# Side-chain substitutions in a nanobody against a PqqD family protein

The target was a PqqD family protein from an Oscillospiraceae bacterium.

Target sequence: MPPWWPFRECKRRIDMIRSDEFIKRKIGTQFVIVAVGTASKKFSGMISVNSTGSFIWDQLEKNITMDELVAALTDYYDIDAETARRDAEGFVDTLKGVGAIAE

Starting nanobody, numbered sequentially along the chain: QVQLVESGGGSVQAGGSLRLSCAASGYTSSRDPYAWFRQAPGKGDERVAVIFSVFGLINYADSVKGRFTISQDNAKNTVYLQMNSLKPEDTALYYCASRTYYSGGGSYANWGQGTQVTVSS

Predicted starting complex, target first:
Amino acid sequence: MPPWWPFRECKRRIDMIRSDEFIKRKIGTQFVIVAVGTASKKFSGMISVNSTGSFIWDQLEKNITMDELVAALTDYYDIDAETARRDAEGFVDTLKGVGAIAE
Amino acid sequence: QVQLVESGGGSVQAGGSLRLSCAASGYTSSRDPYAWFRQAPGKGDERVAVIFSVFGLINYADSVKGRFTISQDNAKNTVYLQMNSLKPEDTALYYCASRTYYSGGGSYANWGQGTQVTVSS
């Protein structure tokens, strides 16, 4: 497809990235994700997660697609792609519900 | 299909405790996230607590932090909300929600009918 073709990019990449208004801290065997700055007034400011949740949080540091996130999960954990997608979609949607994914 | 049935509501004096149960049936999984919401008279819905056991994820609304505890018993397919130090402002219809299928939502797909909690001064 020639580069001047106005319809050459019909597919859209859907990127996700975590909000920079949240930071992660390790507390014992768990991790907490805490709202900072003005976000701490708008959101329930603490989200506890385990090491798997911490791993996904780290993947969301920069723009990533759901397909890339699923691939990261299957590479790191012994789970199939279907289970990894279900888990990842659930986690991202849950983070959106508490305001931890950038809009 | 997933069905969610809440129980454990009732009337209690301020400072008292109640434990709510959300029994899940049908096609359910411990891998699904669950939440407790409440709706007070004349107010919108408030998400009170969230649990997503796969990730050890727990979050509470600031209004209940330190007083309410969410937990999950996978053997019984039940999610609990332990409510301590209850206040009159906790009076609401409490209901649970879950997501069983991740086909592009951003919200919970299954909702219970709710259980009433009334806290007297």
């Amino acid at each position: 497809m020639p580069p001047w073709w106005p319809f050459r990019e019909c597919k859209r990449r859907i990127d996700m990235i975590r909000s920079d208004e949240f930071i992660k801290r390790k507390i014992g065997t768990q991790f907490v994700i805490v709202a900072v700055g003005t976000a701490s007034k708008k959101f329930s400011g603490m989200i506890s997660v385990n090491s798997t949740g911490s791993f996904i949080w780290d993947q969301l540091e920069k723009n990533i697609t759901m397909d890339e996130l699923v691939a990261a999960l299957t590479d790191y954990y012994d789970i199939d792609a279907e289970t990894a997608r279900r888990d990842a979609e659930g986690f991202v949607d849950t983070l959106k519900g508490v305001g931890a994914i950038a809009e | 299909q997933v069905q969610l049935v809440e129980s454990g509501g009732g009337s209690v004096q301020a400072g008292g405790s109640l434990r709510l149960s959300c029994a899940a049936s049908g096609y359910t999984s411990s891998r699904d996230p669950y939440a407790w919401f409440r709706q007070a008279p004349g107010k919108g819905d408030e998400r009170v607590a969230v649990i997503f056991s796969v990730f050890g994820l727990i979050n509470y609304a600031d209004s209940v932090k330190g007083r309410f505890t969410i937990s999950q018993d996978n053997a019984k397919n039940t999610v609990y909300l332990q409510m301590n130090s209850l206040k009159p402002e906790d009076t609401a219809l409490y209901y649970c929600a879950s997501r069983t299928y991740y086909s592009g939502g951003g919200s919970y797909a299954n909702w219970g009918q709710g259980t009433q909690v009334t806290v007297s001064s």

Every structure and every effect on binding described here was computed rather than measured.

## Round 1: Y102I

Y102I, in CDR3, left computed binding about the same. The nanobody's Tyr102 had only grazed the target's Glu89, and isoleucine made no lasting contact. The aromatic ring appeared to contribute little in this pose, so there was probably little to lose. The starting nanobody remained the best design so far.

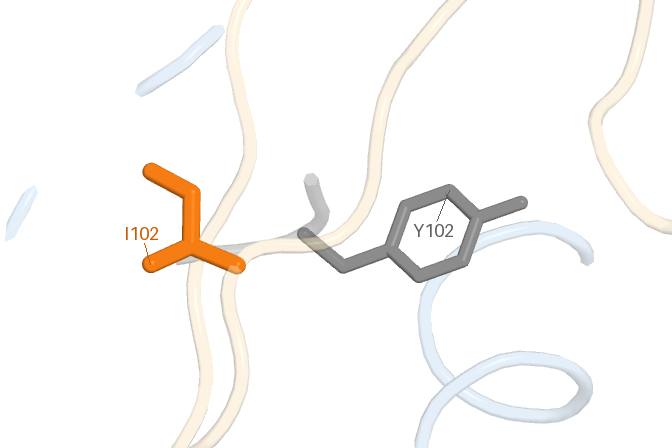
Y102I is shown with the old binder laid onto the new pose, the old side chain gray and the new one orange, with no target residue (blue in other close-ups) near enough to draw. These views use one predicted model apiece and draw its polar contacts as dashes; a bond that most other predictions lack is treated as absent in the text.

## Round 2: F55Y

With F55Y in CDR2, the nanobody was expected to be a weaker binder. Phe55 lay against the target's helical residues Thr52, Gly53, Ile56, Asp87 and Phe91, and made a backbone-to-backbone hydrogen bond with target Asn50. Tyrosine kept all of this and added a hydrogen bond to Asp87, while the nanobody's Arg99 gained contact with target Glu89 and Gly90. Placing a hydroxyl in a largely nonpolar site may have cost more in lost hydration than the new bond repaid. Phenylalanine was kept.

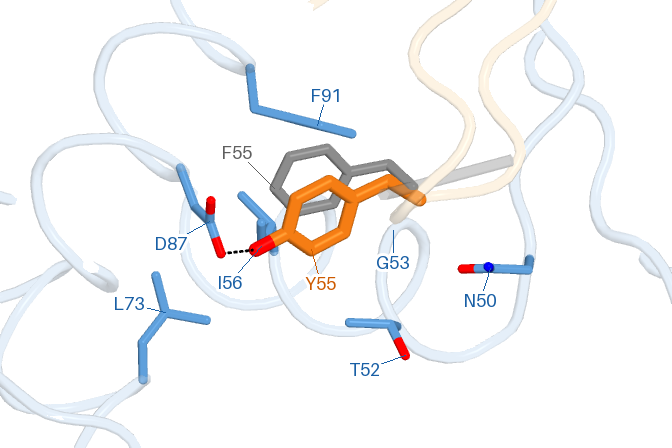
F55Y is shown among target residues Asn50, Thr52, Gly53, Ile56, Leu73, Asp87 and Phe91.

## Round 3: N59R

N59R, also in CDR2, sent computed binding down sharply. Asn59 had hydrogen-bonded to the backbone of target Met46 and rested against target Ile47. The arginine variant could not be placed on the target with confidence, so its contacts were unknown. A short amide can meet a nearby backbone at close range, and the long, charged arginine probably could not fit the same space.

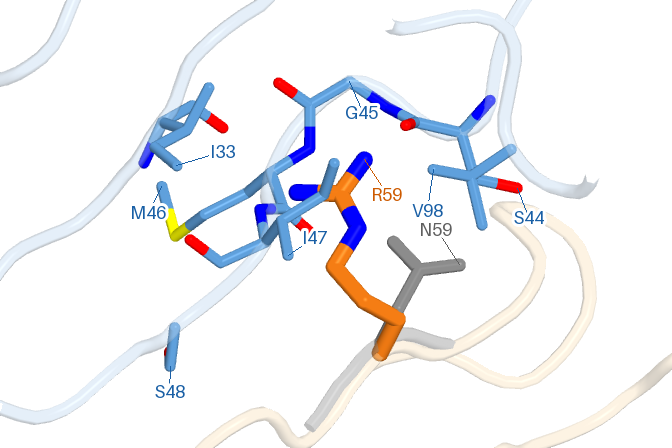
N59R is laid onto the earlier design's pose, near target residues including Ser44, Met46, Ile47 and Val98.

## Round 4: F52N

By the model, the CDR2 substitution F52N made the nanobody far less likely to bind. Phe52 had covered Gly90 and Phe91 on a target helix, whereas no reliable pose emerged with asparagine. Glycine leaves a flat spot on a helix, and next to a phenylalanine it offers a nonpolar surface. A small polar amide was probably a poor cover for it.

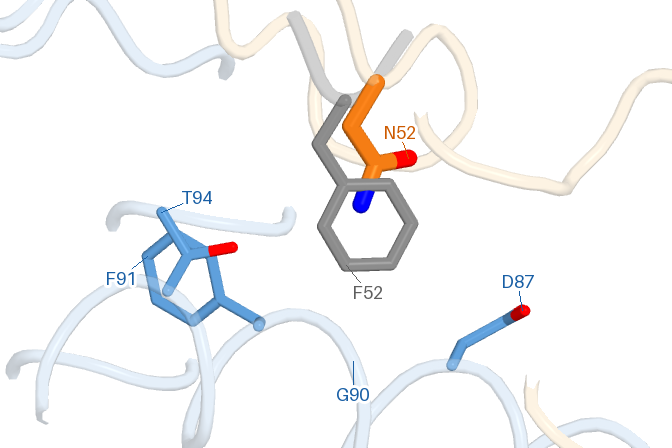
F52N appears beside the target's Asp87, Gly90, Phe91 and Thr94.

## Round 5: G56P

Computed binding fell steeply with G56P in CDR2. Gly56 had only brushed target Ser48, Val49 and Asn50, and the proline variant's position on the target was uncertain. The glycine sat between the nanobody's Phe55 and Ile58, which both hydrogen-bonded to the target's backbone. Its small size and conformational freedom may have let the loop line up those bonds.

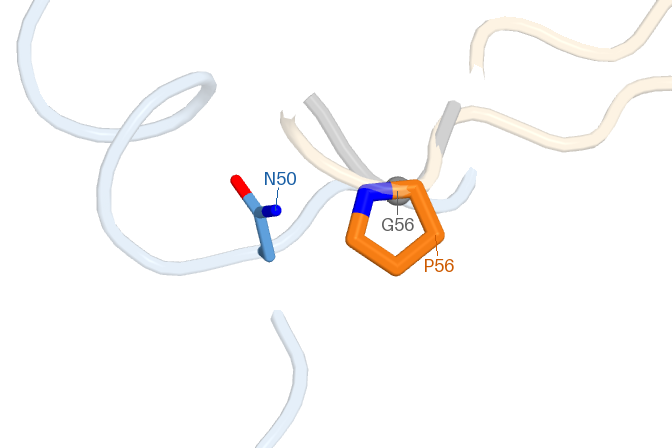
G56P is overlaid on the earlier design's pose, next to target Asn50.

## Round 6: R31S

The CDR1 substitution R31S was expected to give a much weaker binder. Arg31 had leaned on target Thr83 and formed a salt bridge with target Asp87, a helical turn away. The serine variant yielded no dependable complex. Serine has neither the reach nor the charge of arginine, so losing the salt bridge was a likely cause.

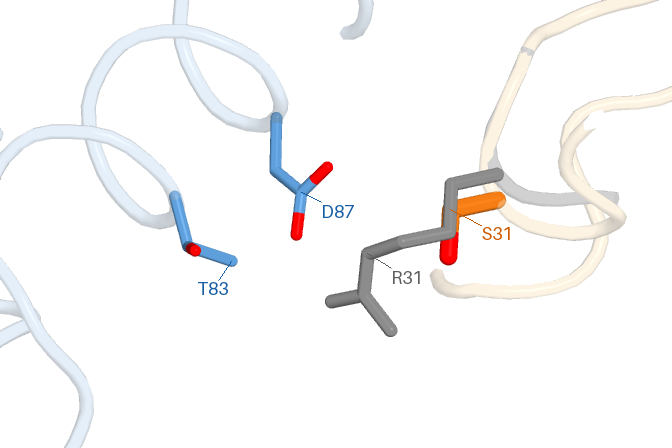
R31S is drawn with the target's Thr83 and Asp87.

## Round 7: F52R

F52R in CDR2 lowered computed binding by a wide margin. It replaced the ring that covered target Gly90 and Phe91, and the variant could not be docked convincingly. Although the target's acidic Asp87 was nearby, a positive charge brought no evident compensation. Together with F52N, this suggested that the position needed a nonpolar side chain.

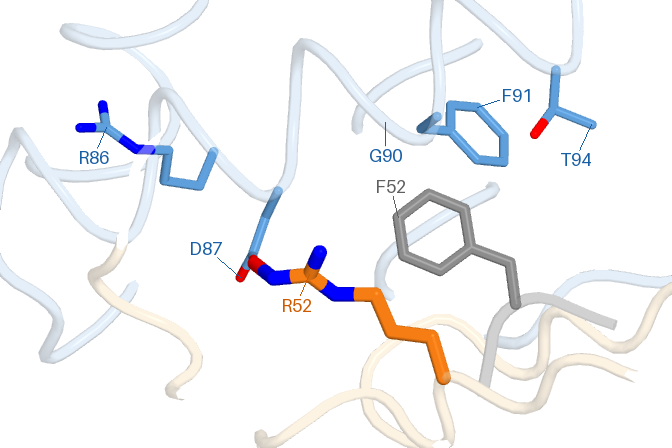
F52R is shown with target Arg86, Asp87, Gly90, Phe91 and Thr94.

## Round 8: F55L

With F55L in CDR2, the model judged binding far less likely. Phe55 had filled the site between target Thr52, Gly53, Ile56, Asp87 and Phe91, while the leucine variant had no trustworthy pose. Leucine is hydrophobic too, but it is smaller and branched, and the site seemed to need a broad, flat ring. Tyrosine, which kept the ring, had cost less. The starting nanobody was still the best design so far.

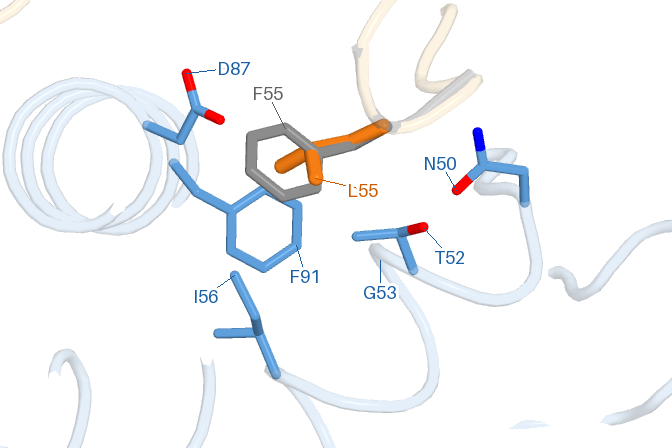
F55L is placed on the earlier design's pose, among target Asn50, Thr52, Gly53, Ile56, Asp87 and Phe91.

## Round 9: F52L

F52L in CDR2 raised computed binding, and the variant became the best design so far. Where phenylalanine had touched both Gly90 and Phe91 of the target, leucine touched only Phe91, and the nanobody's Pro33 now settled against Gly90. The smaller side chain may have preserved the nonpolar contact while giving CDR1 room to approach the helix. Unlike asparagine and arginine, it changed the shape at this position without adding polarity.

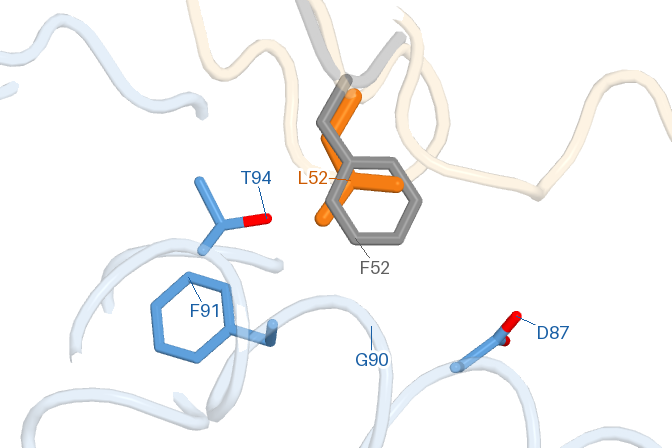
F52L appears with the target's Asp87, Gly90, Phe91 and Thr94.

## Round 10: D32Y

Adding the CDR1 substitution D32Y to the F52L design was expected to make a far weaker binder. Asp32 had formed a salt bridge with target Arg86, but tyrosine found no stable partner.

Elsewhere, the nanobody's Arg31 and Pro33 came away from target Thr83 and Gly90, and its Asp62 lost a hydrogen bond to target Ser44. Its Phe55 gained a backbone hydrogen bond to target Asn50, and its Asn59 reached target Val98, but these did not compensate. The salt bridge may have helped hold CDR1 against the helix.

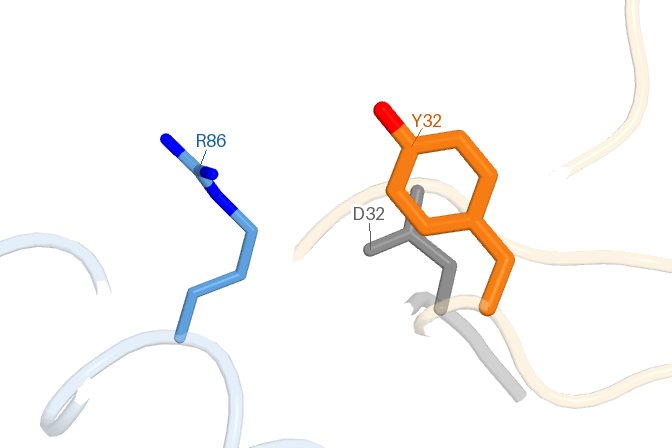
D32Y is shown beside target Arg86.

## Round 11: L57V

Computed binding dropped heavily after L57V in CDR2. Leu57 had spanned Ile47 and Val49 on a target strand and Phe91 and Thr94 on the neighboring helix. With valine, the model could not settle on a complex. Valine is one carbon shorter and branches close to the backbone, so it probably could not reach across this mostly hydrophobic groove.

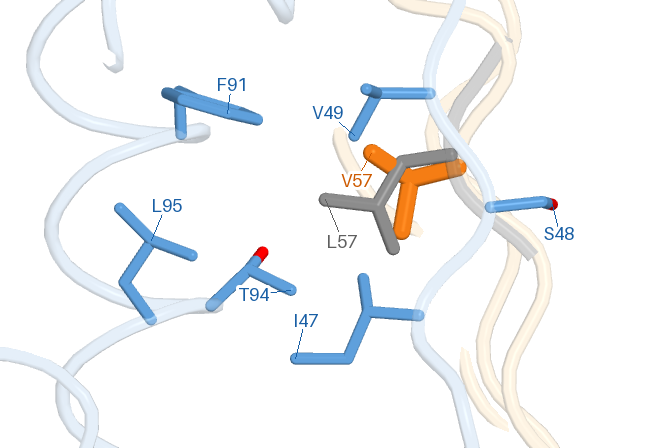
L57V is drawn among target Ile47, Ser48, Val49, Phe91, Thr94 and Leu95.

## Round 12: L57S

L57S, at the same CDR2 position, left the nanobody much less likely to bind, by the model. No credible pose showed what replaced leucine's contacts with target Ile47, Val49, Phe91 and Thr94. Serine is small and polar, and would presumably have left much of the groove empty.

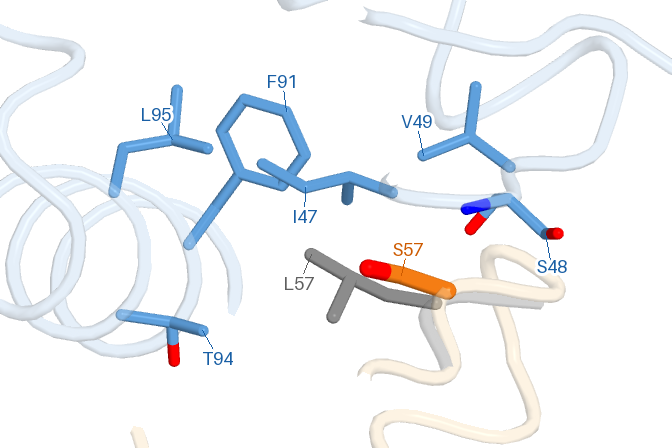
L57S is laid onto the earlier design's pose, with target Ile47, Ser48, Val49, Phe91, Thr94 and Leu95.

## Round 13: P33N

The variant with P33N in CDR1 was expected to be a much weaker binder. Pro33 had rested on target Gly90 since F52L was adopted, while the asparagine variant's placement was unresolved. Proline offers a compact nonpolar ring and also stiffens a loop. Losing either property could have mattered, and this substitution did not separate them.

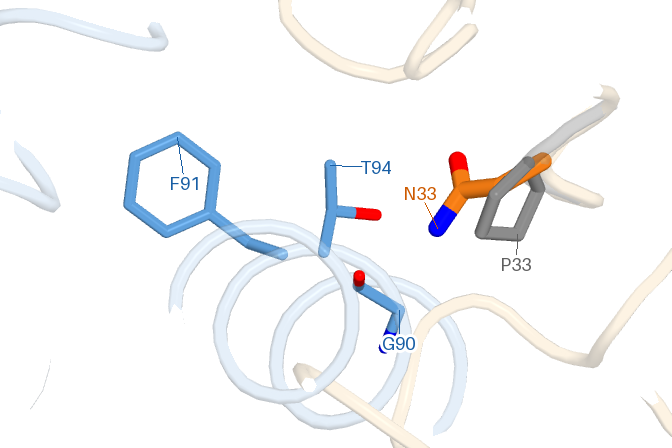
P33N is overlaid on the earlier design's pose, near target Gly90, Phe91 and Thr94.

## Round 14: F55Y

F55Y, this time alongside Leu52 in CDR2, brought computed binding down. As in round 2, tyrosine retained phenylalanine's contacts and added a hydrogen bond to target Asp87. The nanobody's Val50 and Asn59 also gained contact with target Thr94 and Val98, respectively. The same outcome in both backgrounds suggested that the hydroxyl itself suited the site poorly, despite the added contacts.

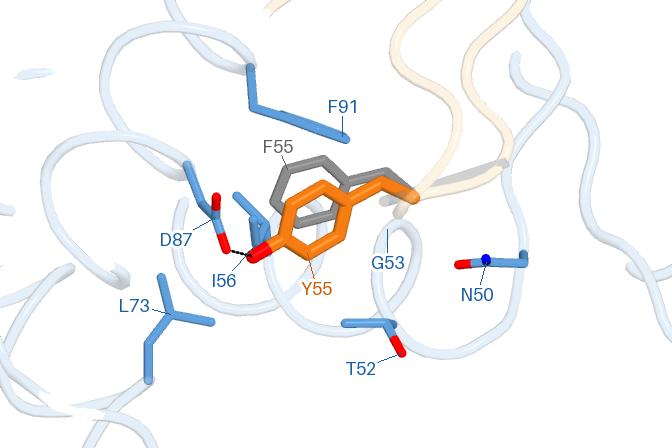
F55Y is shown with the target's Asn50, Thr52, Gly53, Ile56, Leu73, Asp87 and Phe91.

## Round 15: L57Y

By the model, L57Y in CDR2 made binding far less likely. Leucine had fitted between target Ile47, Val49, Phe91 and Thr94, but the tyrosine variant could not be positioned reliably. Its rigid ring and hydroxyl may have been too bulky or too polar. With valine and serine also disfavored, the groove appeared to select for size and shape as well as hydrophobicity.

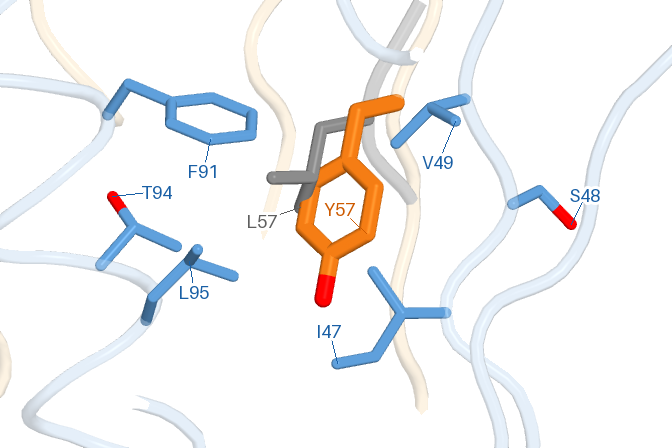
L57Y is placed on the earlier design's pose, among target Ile47, Ser48, Val49, Phe91, Thr94 and Leu95.

## Round 16: D32E

D32E in CDR1 caused a large fall in computed binding. Glutamate kept the negative charge, yet it did not reproduce Asp32's salt bridge with target Arg86 or make any other persistent contact. The nanobody's Pro33 also lost touch with target Gly90, as it had with D32Y. The pairing seemed to depend on aspartate's length as well as its charge. The F52L variant remained the best design so far.

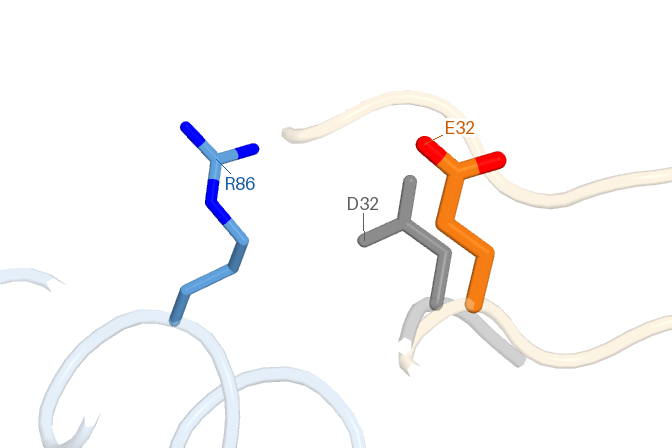
D32E is drawn next to target Arg86.

## Round 17: A109S

With A109S in CDR3, the nanobody was expected to be a far stronger binder, and this substitution joined F52L in the best design so far. Neither alanine nor serine made sustained contact with the target, so direct contacts did not explain the gain.

The differences lay elsewhere in CDR3: Arg99 gained a hydrogen bond to target Thr94, and Tyr102 came to lie against target Met66 and Val92. Serine may have favored a loop shape that brought the tyrosine ring onto these hydrophobic residues.

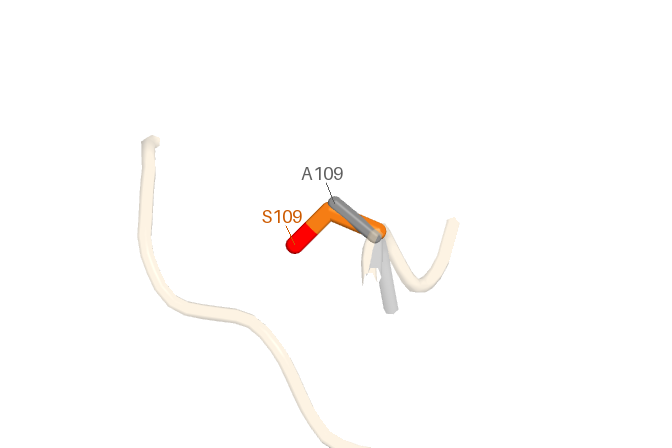
A109S is shown with no target residue near enough to draw.

## Round 18: G56M

Computed binding went down sharply when G56M was added in CDR2. Glycine had only skimmed target Ser48, Val49 and Asn50, whereas methionine pressed against Asn50. A polar amide offers little to a long hydrophobic side chain. Since proline had also fared badly here, the loop probably relied on glycine's flexibility or lack of bulk, and Gly56 was retained.

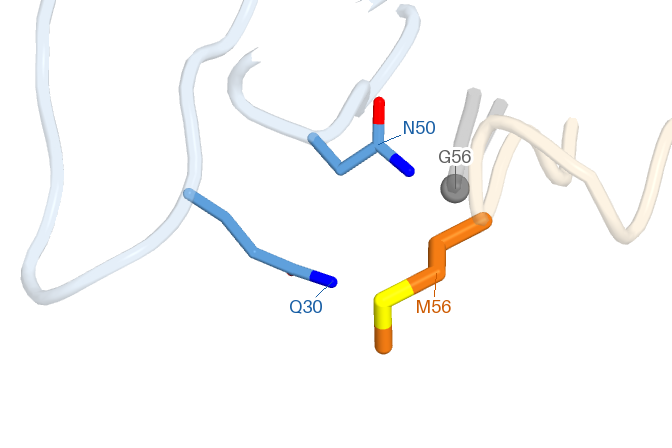
G56M appears with target Gln30 and Asn50.

## Round 19: L52F

L52F, which restored the original CDR2 residue while keeping Ser109, made the nanobody far less likely to bind, by the model. Phenylalanine again covered target Gly90 as well as Phe91, and the nanobody's Pro33 lost its contact with Gly90. In CDR3, Tyr102 left target Met66 and Val92 and touched Gly90 instead. The arrangement seen after A109S therefore seemed to depend on leucine at position 52, and Leu52 stayed.

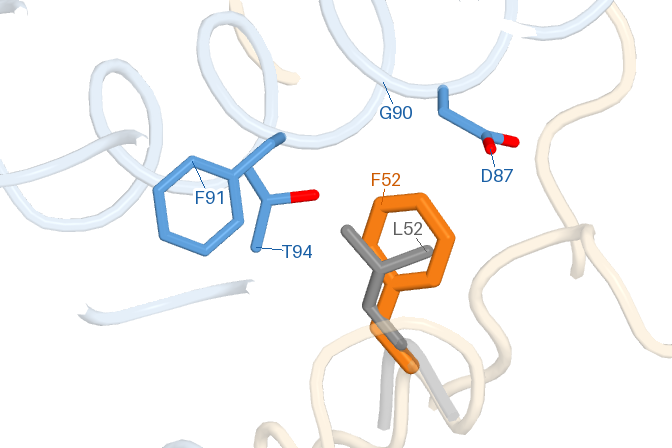
L52F is shown beside target Asp87, Gly90, Phe91 and Thr94.

## The resulting design

The best design overall carried F52L/A109S. It was expected to be a far stronger binder than the starting nanobody, and its interface was predicted with confidence.

Final sequence: QVQLVESGGGSVQAGGSLRLSCAASGYTSSRDPYAWFRQAPGKGDERVAVILSVFGLINYADSVKGRFTISQDNAKNTVYLQMNSLKPEDTALYYCASRTYYSGGGSYSNWGQGTQVTVSS

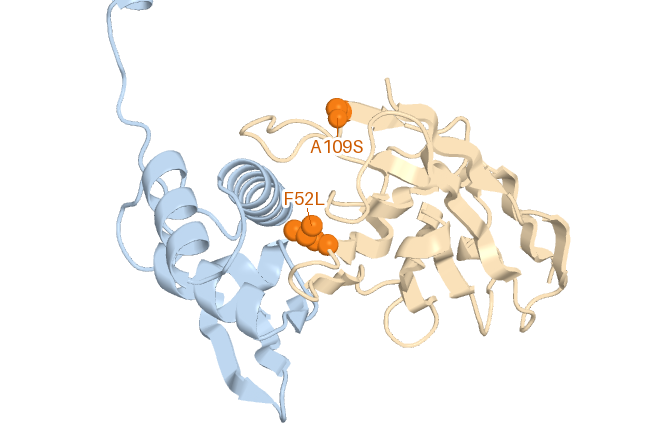
The whole final complex is shown with the target pale blue, the nanobody pale orange and the F52L/A109S side chains as orange spheres.

## What the predictions favored against this target

CDR2 formed the core of the modelled interface. The backbones of Phe55 and Ile58 paired with those of target Asn50 and Ser48. The predictions favored an aromatic ring without a hydroxyl at nanobody position 55, leucine at 57 for the groove between strand and helix, and leucine at 52 against target Phe91. They also favored keeping glycine at 56 and the short amide of Asn59.

In CDR1, the preferred residues were Arg31 and Asp32, whose charges complemented target Asp87 and Arg86, and Pro33, which sat over target Gly90.

CDR3 gathered around target Asp93, with a salt bridge from Arg99 and backbone hydrogen bonds from Ser103 through Gly106. Its Tyr102 lay against target Met66, Glu89, Val92 and Asp93 and hydrogen-bonded to target Lys96. That tyrosine had been replaceable by isoleucine at the start, but was not tested again in its final setting. Serine was favored at nanobody position 109, apparently through an indirect effect on the loop.

In the nanobody, the predictions argued against polar or charged side chains at 52, smaller or bulkier ones at 57, arginine at 59 and replacing Gly56 or Pro33. They also disfavored disturbing either CDR1 salt bridge. Even the conservative substitutions D32E, L57V and F55Y lowered computed binding, so close fit appeared to matter more than chemical similarity or an extra hydrogen bond.